# Point mutations in a nanobody designed against the tail terminator

Target, the tail terminator protein (possibly a single domain of it): MLPLSRPNPNAEKLVCAYLSPFFENVASHRWVDAPTPFILVKRLPGGGQGEVSDCALMSIKVFGKDVDEAGDLADEVHERMRKWKPKDTVSYGGHSFGINLLEVEDAPFWLDYGDDTEECYTARYWVHLRVDYV

Starting binder, a 120-residue nanobody: EVQLVESGGGLVQPGGSLRLSCAASGFKFRHYAMHWVRQAPGKGLEWIGRISIEGFTNYAPSLKSLVTISRDNSKNTLYLQMNSLRAEDTATYYCVRGGGRRFRLEEYHWGQGTTVTVSS

Structure prediction before any mutation:
């Protein structure tokens, strides 16, 4: 059993922290009166944890007032996600976190969310979270 | 009505420290990213940094080691801690509520500002 030098990274916090310098409304939960545009980050089932990586399937949904706002922002988010390299660490809670690899599962596509007042684009990514050792 | 009221400005000697506060009212403070921006006399606006909805901070590279932004959602208050102050830090400091698009600072809600003067 290897001792941990810090808590294992939270996938939703890590993705939010990575995106937060570039986008105003990024969070892992969305409330009723949330502003648009908005970027919602959720971890989906299906990943697994190893000793040096936690492999998380991440959903990123982008909401906007119309297809242009949501789609354009989704493309911007996608380009930022594709640029995420292992050297691009983020800091929060007194610790530094990073990834070993990012893989695109689905590039952004329009999703019929059933709400006529806004539009949604969704994308999915495999984010391989780096687990640090002492 | 959205209101942002900065306080804590004043005269400080070089090398000193100062903590600015911004009291927010008229909106759900915890649901917004918040920014600090300053304007030196006769100069343009300079973005200092921000704190996100979930508390992640980002700073202008030139100020990263000198400032700390924090928030207290229970008090609806935004803070700016400044250390090792220099004459070039003399400016009016503004609290700014984030909005939709990050690069539209001029369209956000701004406080009236508080003046910091760094002088011997």
């Amino acid at each position: 059993m290897l001792p941990l030098s810090r808590p294992n990274p939270n996938a939703e916090k890590l993705v939010c922290a990575y995106l937060s310098p570039f986008f105003e409304n990024v969070a892992s939960h969305r409330w009723v009166d949330a502003p648009t545009p908005f970027i919602l980050v959720k971890r989906l089932p299906g990943g697994g944890q190893g000793e040096v990586s936690d492999c998380a399937l991440m959903s990123i949904k982008v909401f906007g007032k119309d297809v242009d706002e949501a789609g354009d922002l989704a493309d911007e988010v996608h380009e930022r996600m594709r640029k995420w390299k292992p050297k691009d660490t983020v800091s929060y809670g007194g610790h530094s976190f990073g990834i070993n690899l990012l893989e695109v599962e689905d590039a952004p596509f329009w999703l019929d969310y059933g709400d006529d007042t806004e539009e949604c684009y969704t994308a999915r990514y495999w984010v391989h979270l780096r687990v640090d050792y002492v | 009505e959205v209101q942002l009221v900065e306080s804590g400005g004043g005269l400080v000697q070089p090398g000193g420290s100062l903590r600015l506060s911004c009291a927010a009212s008229g909106f759900k403070f915890r649901h917004y990213a918040m920014h600090w921006v300053r304007q030196a006399p006769g100069k343009g606006l300079e973005w200092i940094g921000r704190i996100s909805i979930e508390g992640f901070t980002n700073y202008a590279p030139s100020l990263k080691s000198l400032v700390t932004i924090s928030r207290d959602n229970s008090k609806n208050t935004l803070y700016l801690q400044m250390n090792s102050l220099r004459a070039e830090d003399t400016a009016t400091y503004y609290c700014v509520r984030g909005g939709g698009r990050r690069f539209r600072l001029e369209e956000y809600h701004w406080g009236q500002g508080t003046t910091v003067t760094v002088s011997s």

The site centred on a target loop running from P21 through E24 to W31, flanked by a helix carrying K13, C16, A17 and S20 and by the strand residue Y92. In the starting nanobody, CDR1 met target E24 and W31, CDR2 spanned the helix and the loop, and CDR3 reached target P21 to F23 and N25. Numbering is sequential along each chain and follows no antibody scheme.

All structures and binding effects described here were predicted by computation, not measured in a laboratory. Each candidate carried one mutation and was compared with the incumbent, the best design up to that point.

## G100I

Mutant G100I showed diminished predicted binding. In CDR3, G100 had lain lightly against target E24, N25, T36 and P37, whereas isoleucine grazed only E24, and binder R50 lost its hydrogen bond to the E24 backbone. A branched side chain may have disturbed a loop shape that glycine allowed.

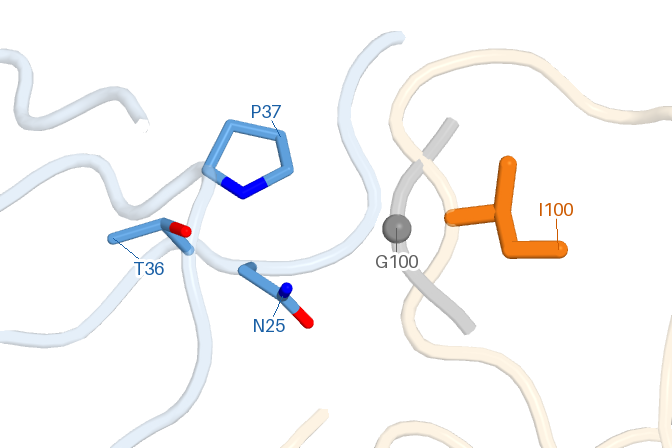
G100I beside target N25, T36 and P37, with the old side chain in gray, the new one in orange and target residues in blue. Only one of the repeated predictions is pictured each time, with dashes for its possible hydrogen bonds; a bond that most other predictions lack is treated as absent in the text.

## F56Y

When F56Y was made, predicted binding went down. The CDR2 phenylalanine had rested against target K13, C16, A17, S20 and Y92, and tyrosine lost K13 and S20. The added hydroxyl probably kept the ring from seating as well on this largely nonpolar patch.

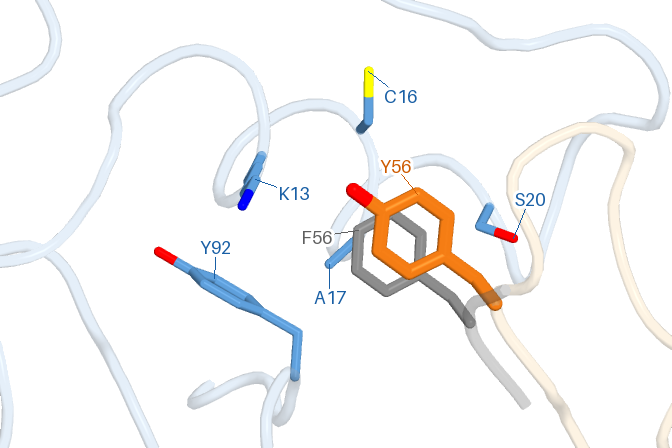
F56Y with target K13, C16, A17, S20 and Y92.

## R50Y

For the R50Y variant, modelled binding persisted essentially unchanged, and the incumbent was kept. In CDR2, R50 had formed a salt bridge with target E24 and hydrogen bonds to the backbone of S20 and E24. Tyrosine bonded to the backbone of S20 and F23 and leaned on E24, which also gained a hydrogen bond from the backbone of binder G99. The salt bridge thus appeared replaceable.

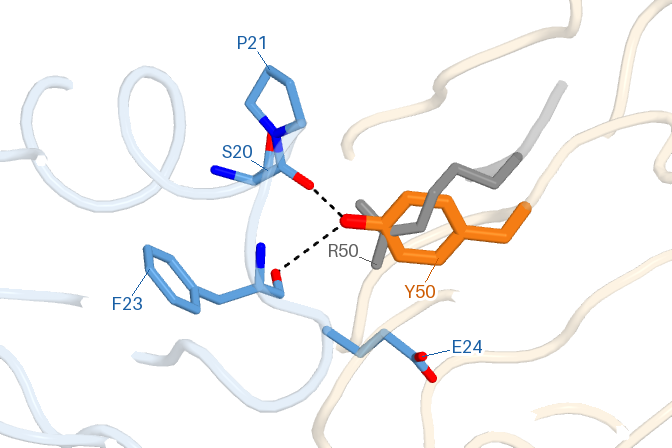
R50Y with target S20, P21, F23 and E24.

## R50H

Modelling suggested that, upon R50H, the binder gained affinity, and this candidate became the incumbent. Histidine kept the hydrogen bond to the target S20 backbone but gave up arginine's interactions with E24. Nearby, binder N58 gained a hydrogen bond to S20, while binder F56 lost contact with that serine. Being smaller than arginine or tyrosine, histidine may have let CDR2 settle more favorably around S20.

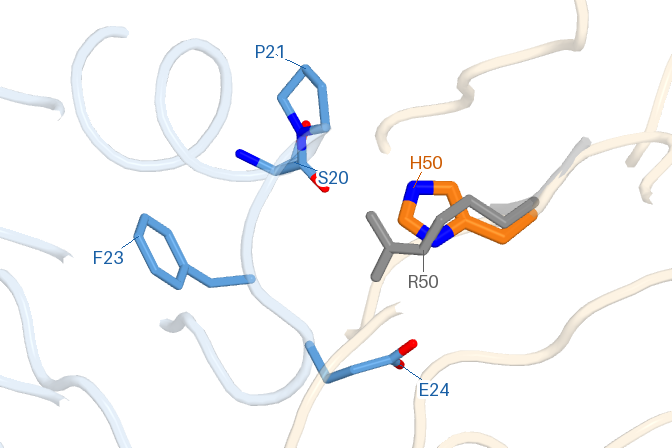
R50H with target S20, P21, F23 and E24.

## N58D

Mutant N58D had weaker computed binding than the new incumbent. Aspartate still lay against target P21 but lost asparagine's hydrogen bond to S20, and binder Y108 lost its packing against target E24. Since the two side chains are nearly the same size, the result pointed to a need for the neutral amide, which can donate a hydrogen bond as a carboxylate cannot.

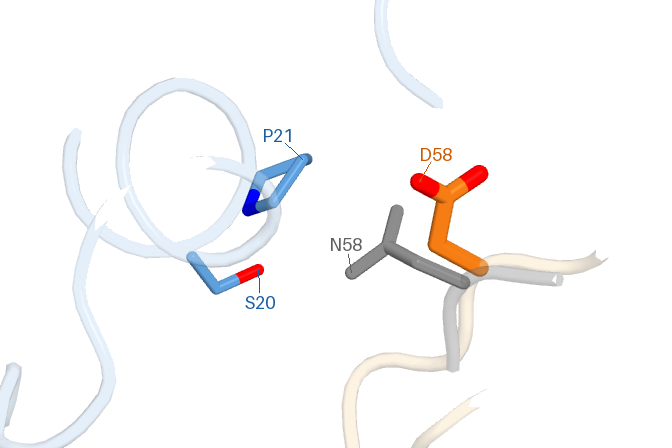
N58D with target S20 and P21.

## F103R

With F103R in the binder, predicted binding fell. The CDR3 phenylalanine had only brushed target P21 and E24, whereas arginine formed a hydrogen bond to the P21 backbone and a salt bridge with E24. These added contacts did not explain the decline, although the cost of stripping water from a charged group may have outweighed them.

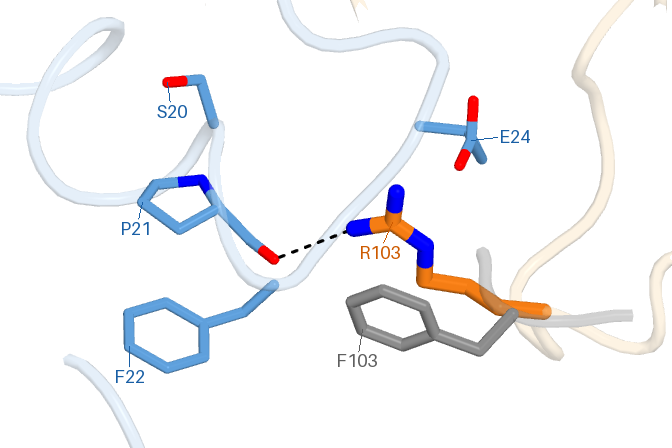
F103R with target S20, P21, F22 and E24.

## N58L

For the N58L variant, binding was predicted to deteriorate. Leucine preserved the contact with target P21 but had no polar group with which to bond to S20. As with aspartate, a side chain of roughly similar size seemed insufficient without that hydrogen bond.

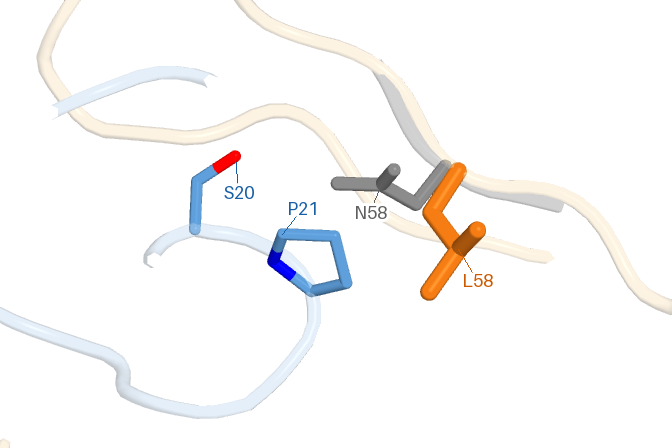
N58L with target S20 and P21.

## E54I

Modelling suggested that, upon E54I, the binder lost a great deal of affinity. In CDR2, E54 had lain against target A27 and hydrogen-bonded to both the backbone and side chain of S28. Isoleucine touched target C16 instead, and binder Y108 ceased to pack against target E24. The glutamate probably served as a polar anchor that a hydrophobic contact could not replace.

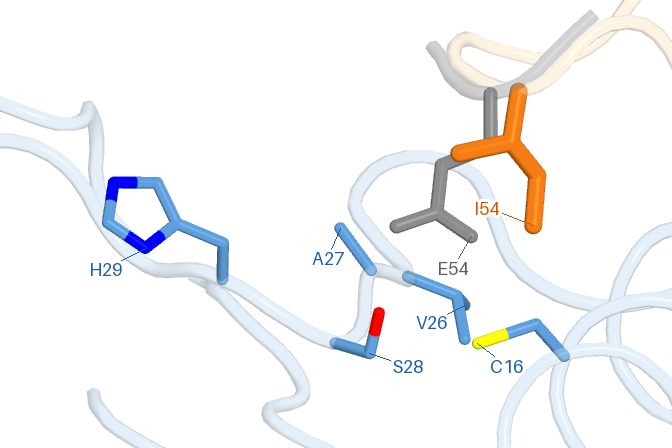
E54I with target C16, V26, A27, S28 and H29.

## N58Y

Mutant N58Y showed greatly diminished predicted binding. Tyrosine stayed against target P21, and binder H50 gained contact with the same proline, but the hydrogen bond to target S20 was again lost. The bulky ring may have added crowding to the penalty seen with aspartate and leucine.

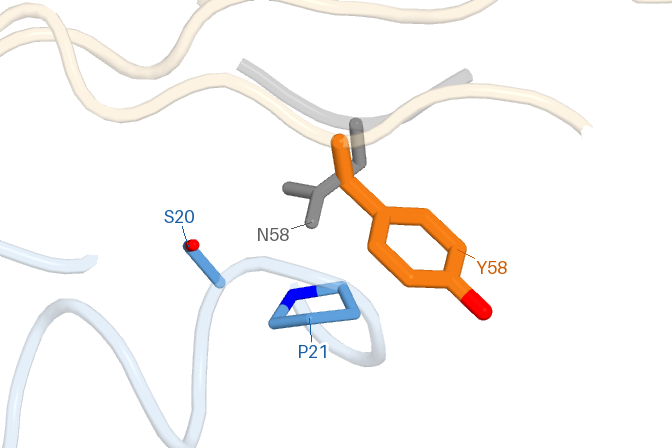
N58Y with target S20 and P21.

## Y108F

When Y108F was made, predicted binding went up, and the candidate, which also carried R50H, became the incumbent. The CDR3 tyrosine had both packed against target E24 and hydrogen-bonded to it, and phenylalanine kept only the packing. Losing a bond did not itself explain the gain. Possibly the hydroxyl had cost more to bury than its bond returned.

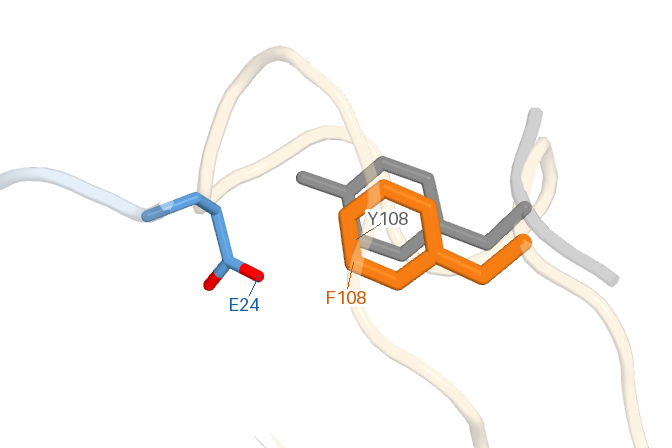
Y108F with target E24.

## F56A

For the F56A variant, computed binding deteriorated sharply. In the incumbent, the ring covered target K13, C16, A17 and Y92, but alanine reached only A17. Together with F56Y, this suggested that the patch favored a side chain both large and nonpolar.

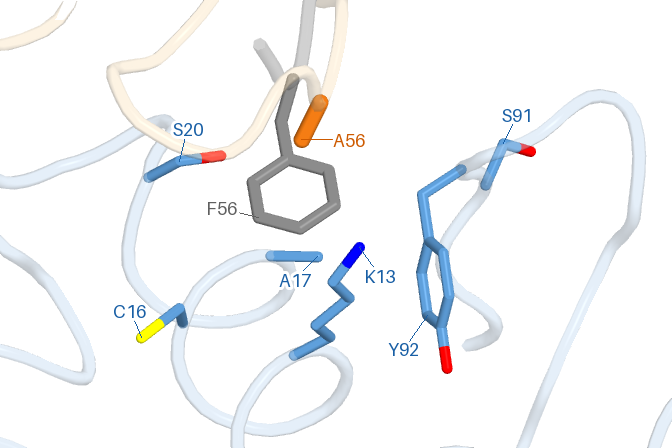
F56A with target K13, C16, A17, S20, S91 and Y92.

## H50R

Modelling suggested that, upon the reversion H50R, the binder lost much of its affinity. Arginine recovered its salt bridge and backbone hydrogen bond with target E24 and bonded to the S20 side chain as well as its backbone. Binder Y32 and F56 gained contact with target P35 and S20, respectively. However, the hydrogen bonds from binder N58 to S20 and from the binder G99 backbone to E24 disappeared. The long side chain seemed to compete with its neighbours for the same partners.

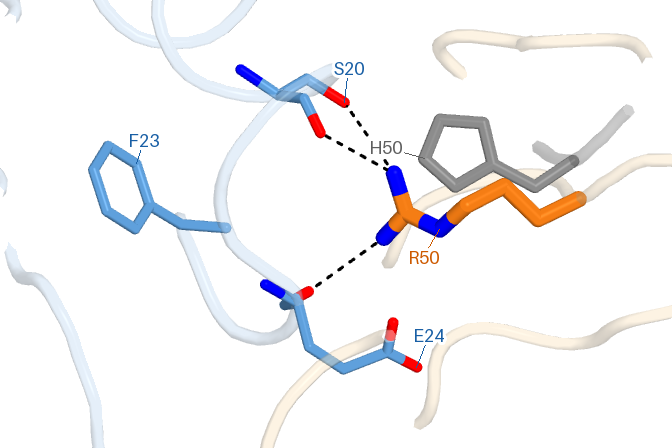
H50R with target S20, F23 and E24.

## N58I

Mutant N58I had far weaker predicted binding. Like the other replacements here, isoleucine retained target P21 and lost the bond to S20. Binder H31 also lost its hydrogen bond to target W31, while binder Y32 gained contact with target P35. Branching close to the backbone may have shifted the interface more than leucine had.

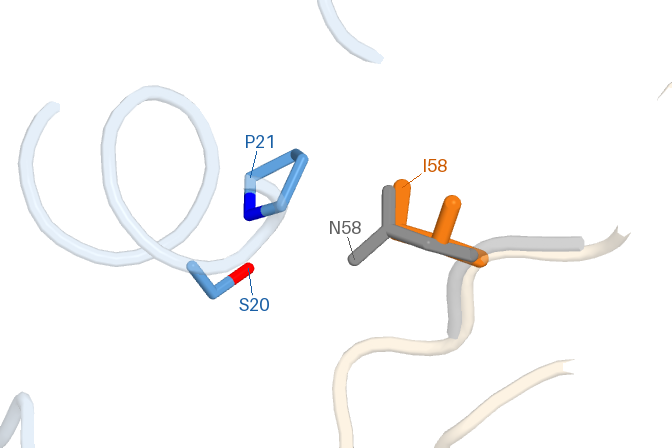
N58I with target S20 and P21.

## G99N

With G99N in the binder, modelled binding dropped steeply. The CDR3 glycine had hydrogen-bonded to target E24 through its backbone, whereas asparagine made only glancing contact with E24 and P37. The absence of a side chain was probably what had let the backbone approach so closely.

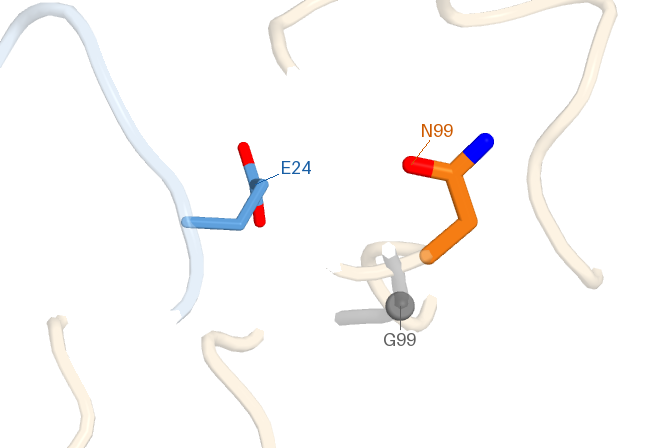
G99N with target E24.

## S52Y

For the S52Y variant, binding was predicted to deteriorate severely. The CDR2 serine had only skimmed target S20, and the mutant could not be placed reliably, so its contacts offered no explanation. One possibility was that tyrosine found no room at this position.

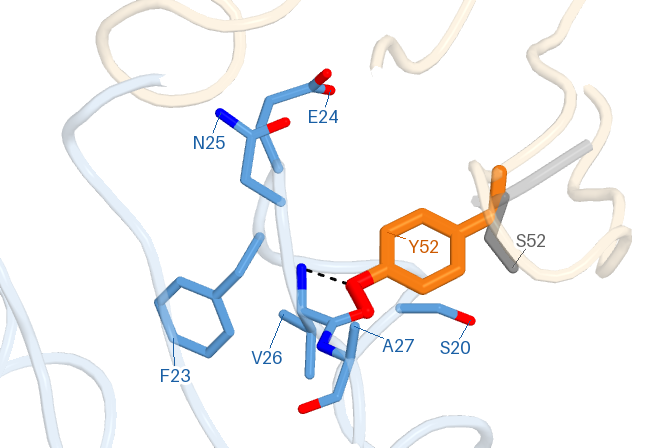
S52Y with target S20, F23, E24, N25, V26 and A27.

## R102V

Modelling suggested that, upon R102V, the binder suffered a large loss of affinity. In CDR3, R102 had hydrogen-bonded to the target P21 backbone and stretched across F22, F23 and E24. Valine lost the bond and scarcely reached those residues, which implied that arginine's length and polar tip suited this part of the loop.

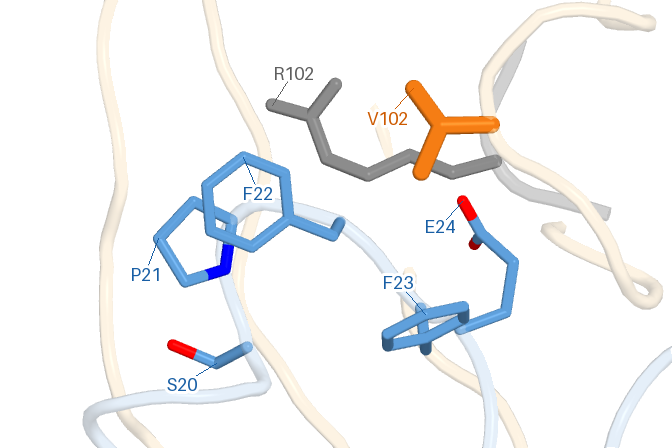
R102V with target S20, P21, F22, F23 and E24.

## The final design

The best design overall carried R50H and Y108F. It was predicted to bind far better than the starting nanobody, with moderate confidence in the modelled interface.

Final sequence: EVQLVESGGGLVQPGGSLRLSCAASGFKFRHYAMHWVRQAPGKGLEWIGHISIEGFTNYAPSLKSLVTISRDNSKNTLYLQMNSLRAEDTATYYCVRGGGRRFRLEEFHWGQGTTVTVSS

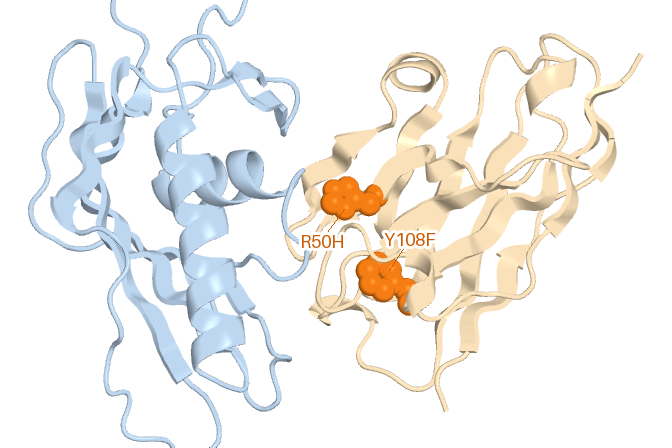
The final complex, with the target in pale blue, the binder in pale orange and the side chains changed by R50H and Y108F as orange spheres.

## What the target favored in a binder

The predictions favored an interface carried by a large nonpolar ring at binder position 56 against the target helix and Y92, a glutamate at 54 bonded to target S28, and an arginine at 102 lying along target P21 to E24. Around target S20, they preferred a compact histidine at 50 and an asparagine at 58, where every replacement tried fared worse. Near target E24, they preferred glycine at 99 and 100 and phenylalanine at 108.

Other contacts in the final model went untested by mutation. Binder H31 and I53 met target W31, binder H35 bonded to target E24, and binder R101 lay against target L73 and formed a salt bridge with E76.

The predictions argued against added bulk at binder positions 52, 99 and 100, ring hydroxyls at 56 and 108, and arginine at 50 or 103, even though either arginine could pair with target E24. On this surface, a close fit that preserved neighbouring hydrogen bonds appeared to matter more to predicted affinity than an extra salt bridge.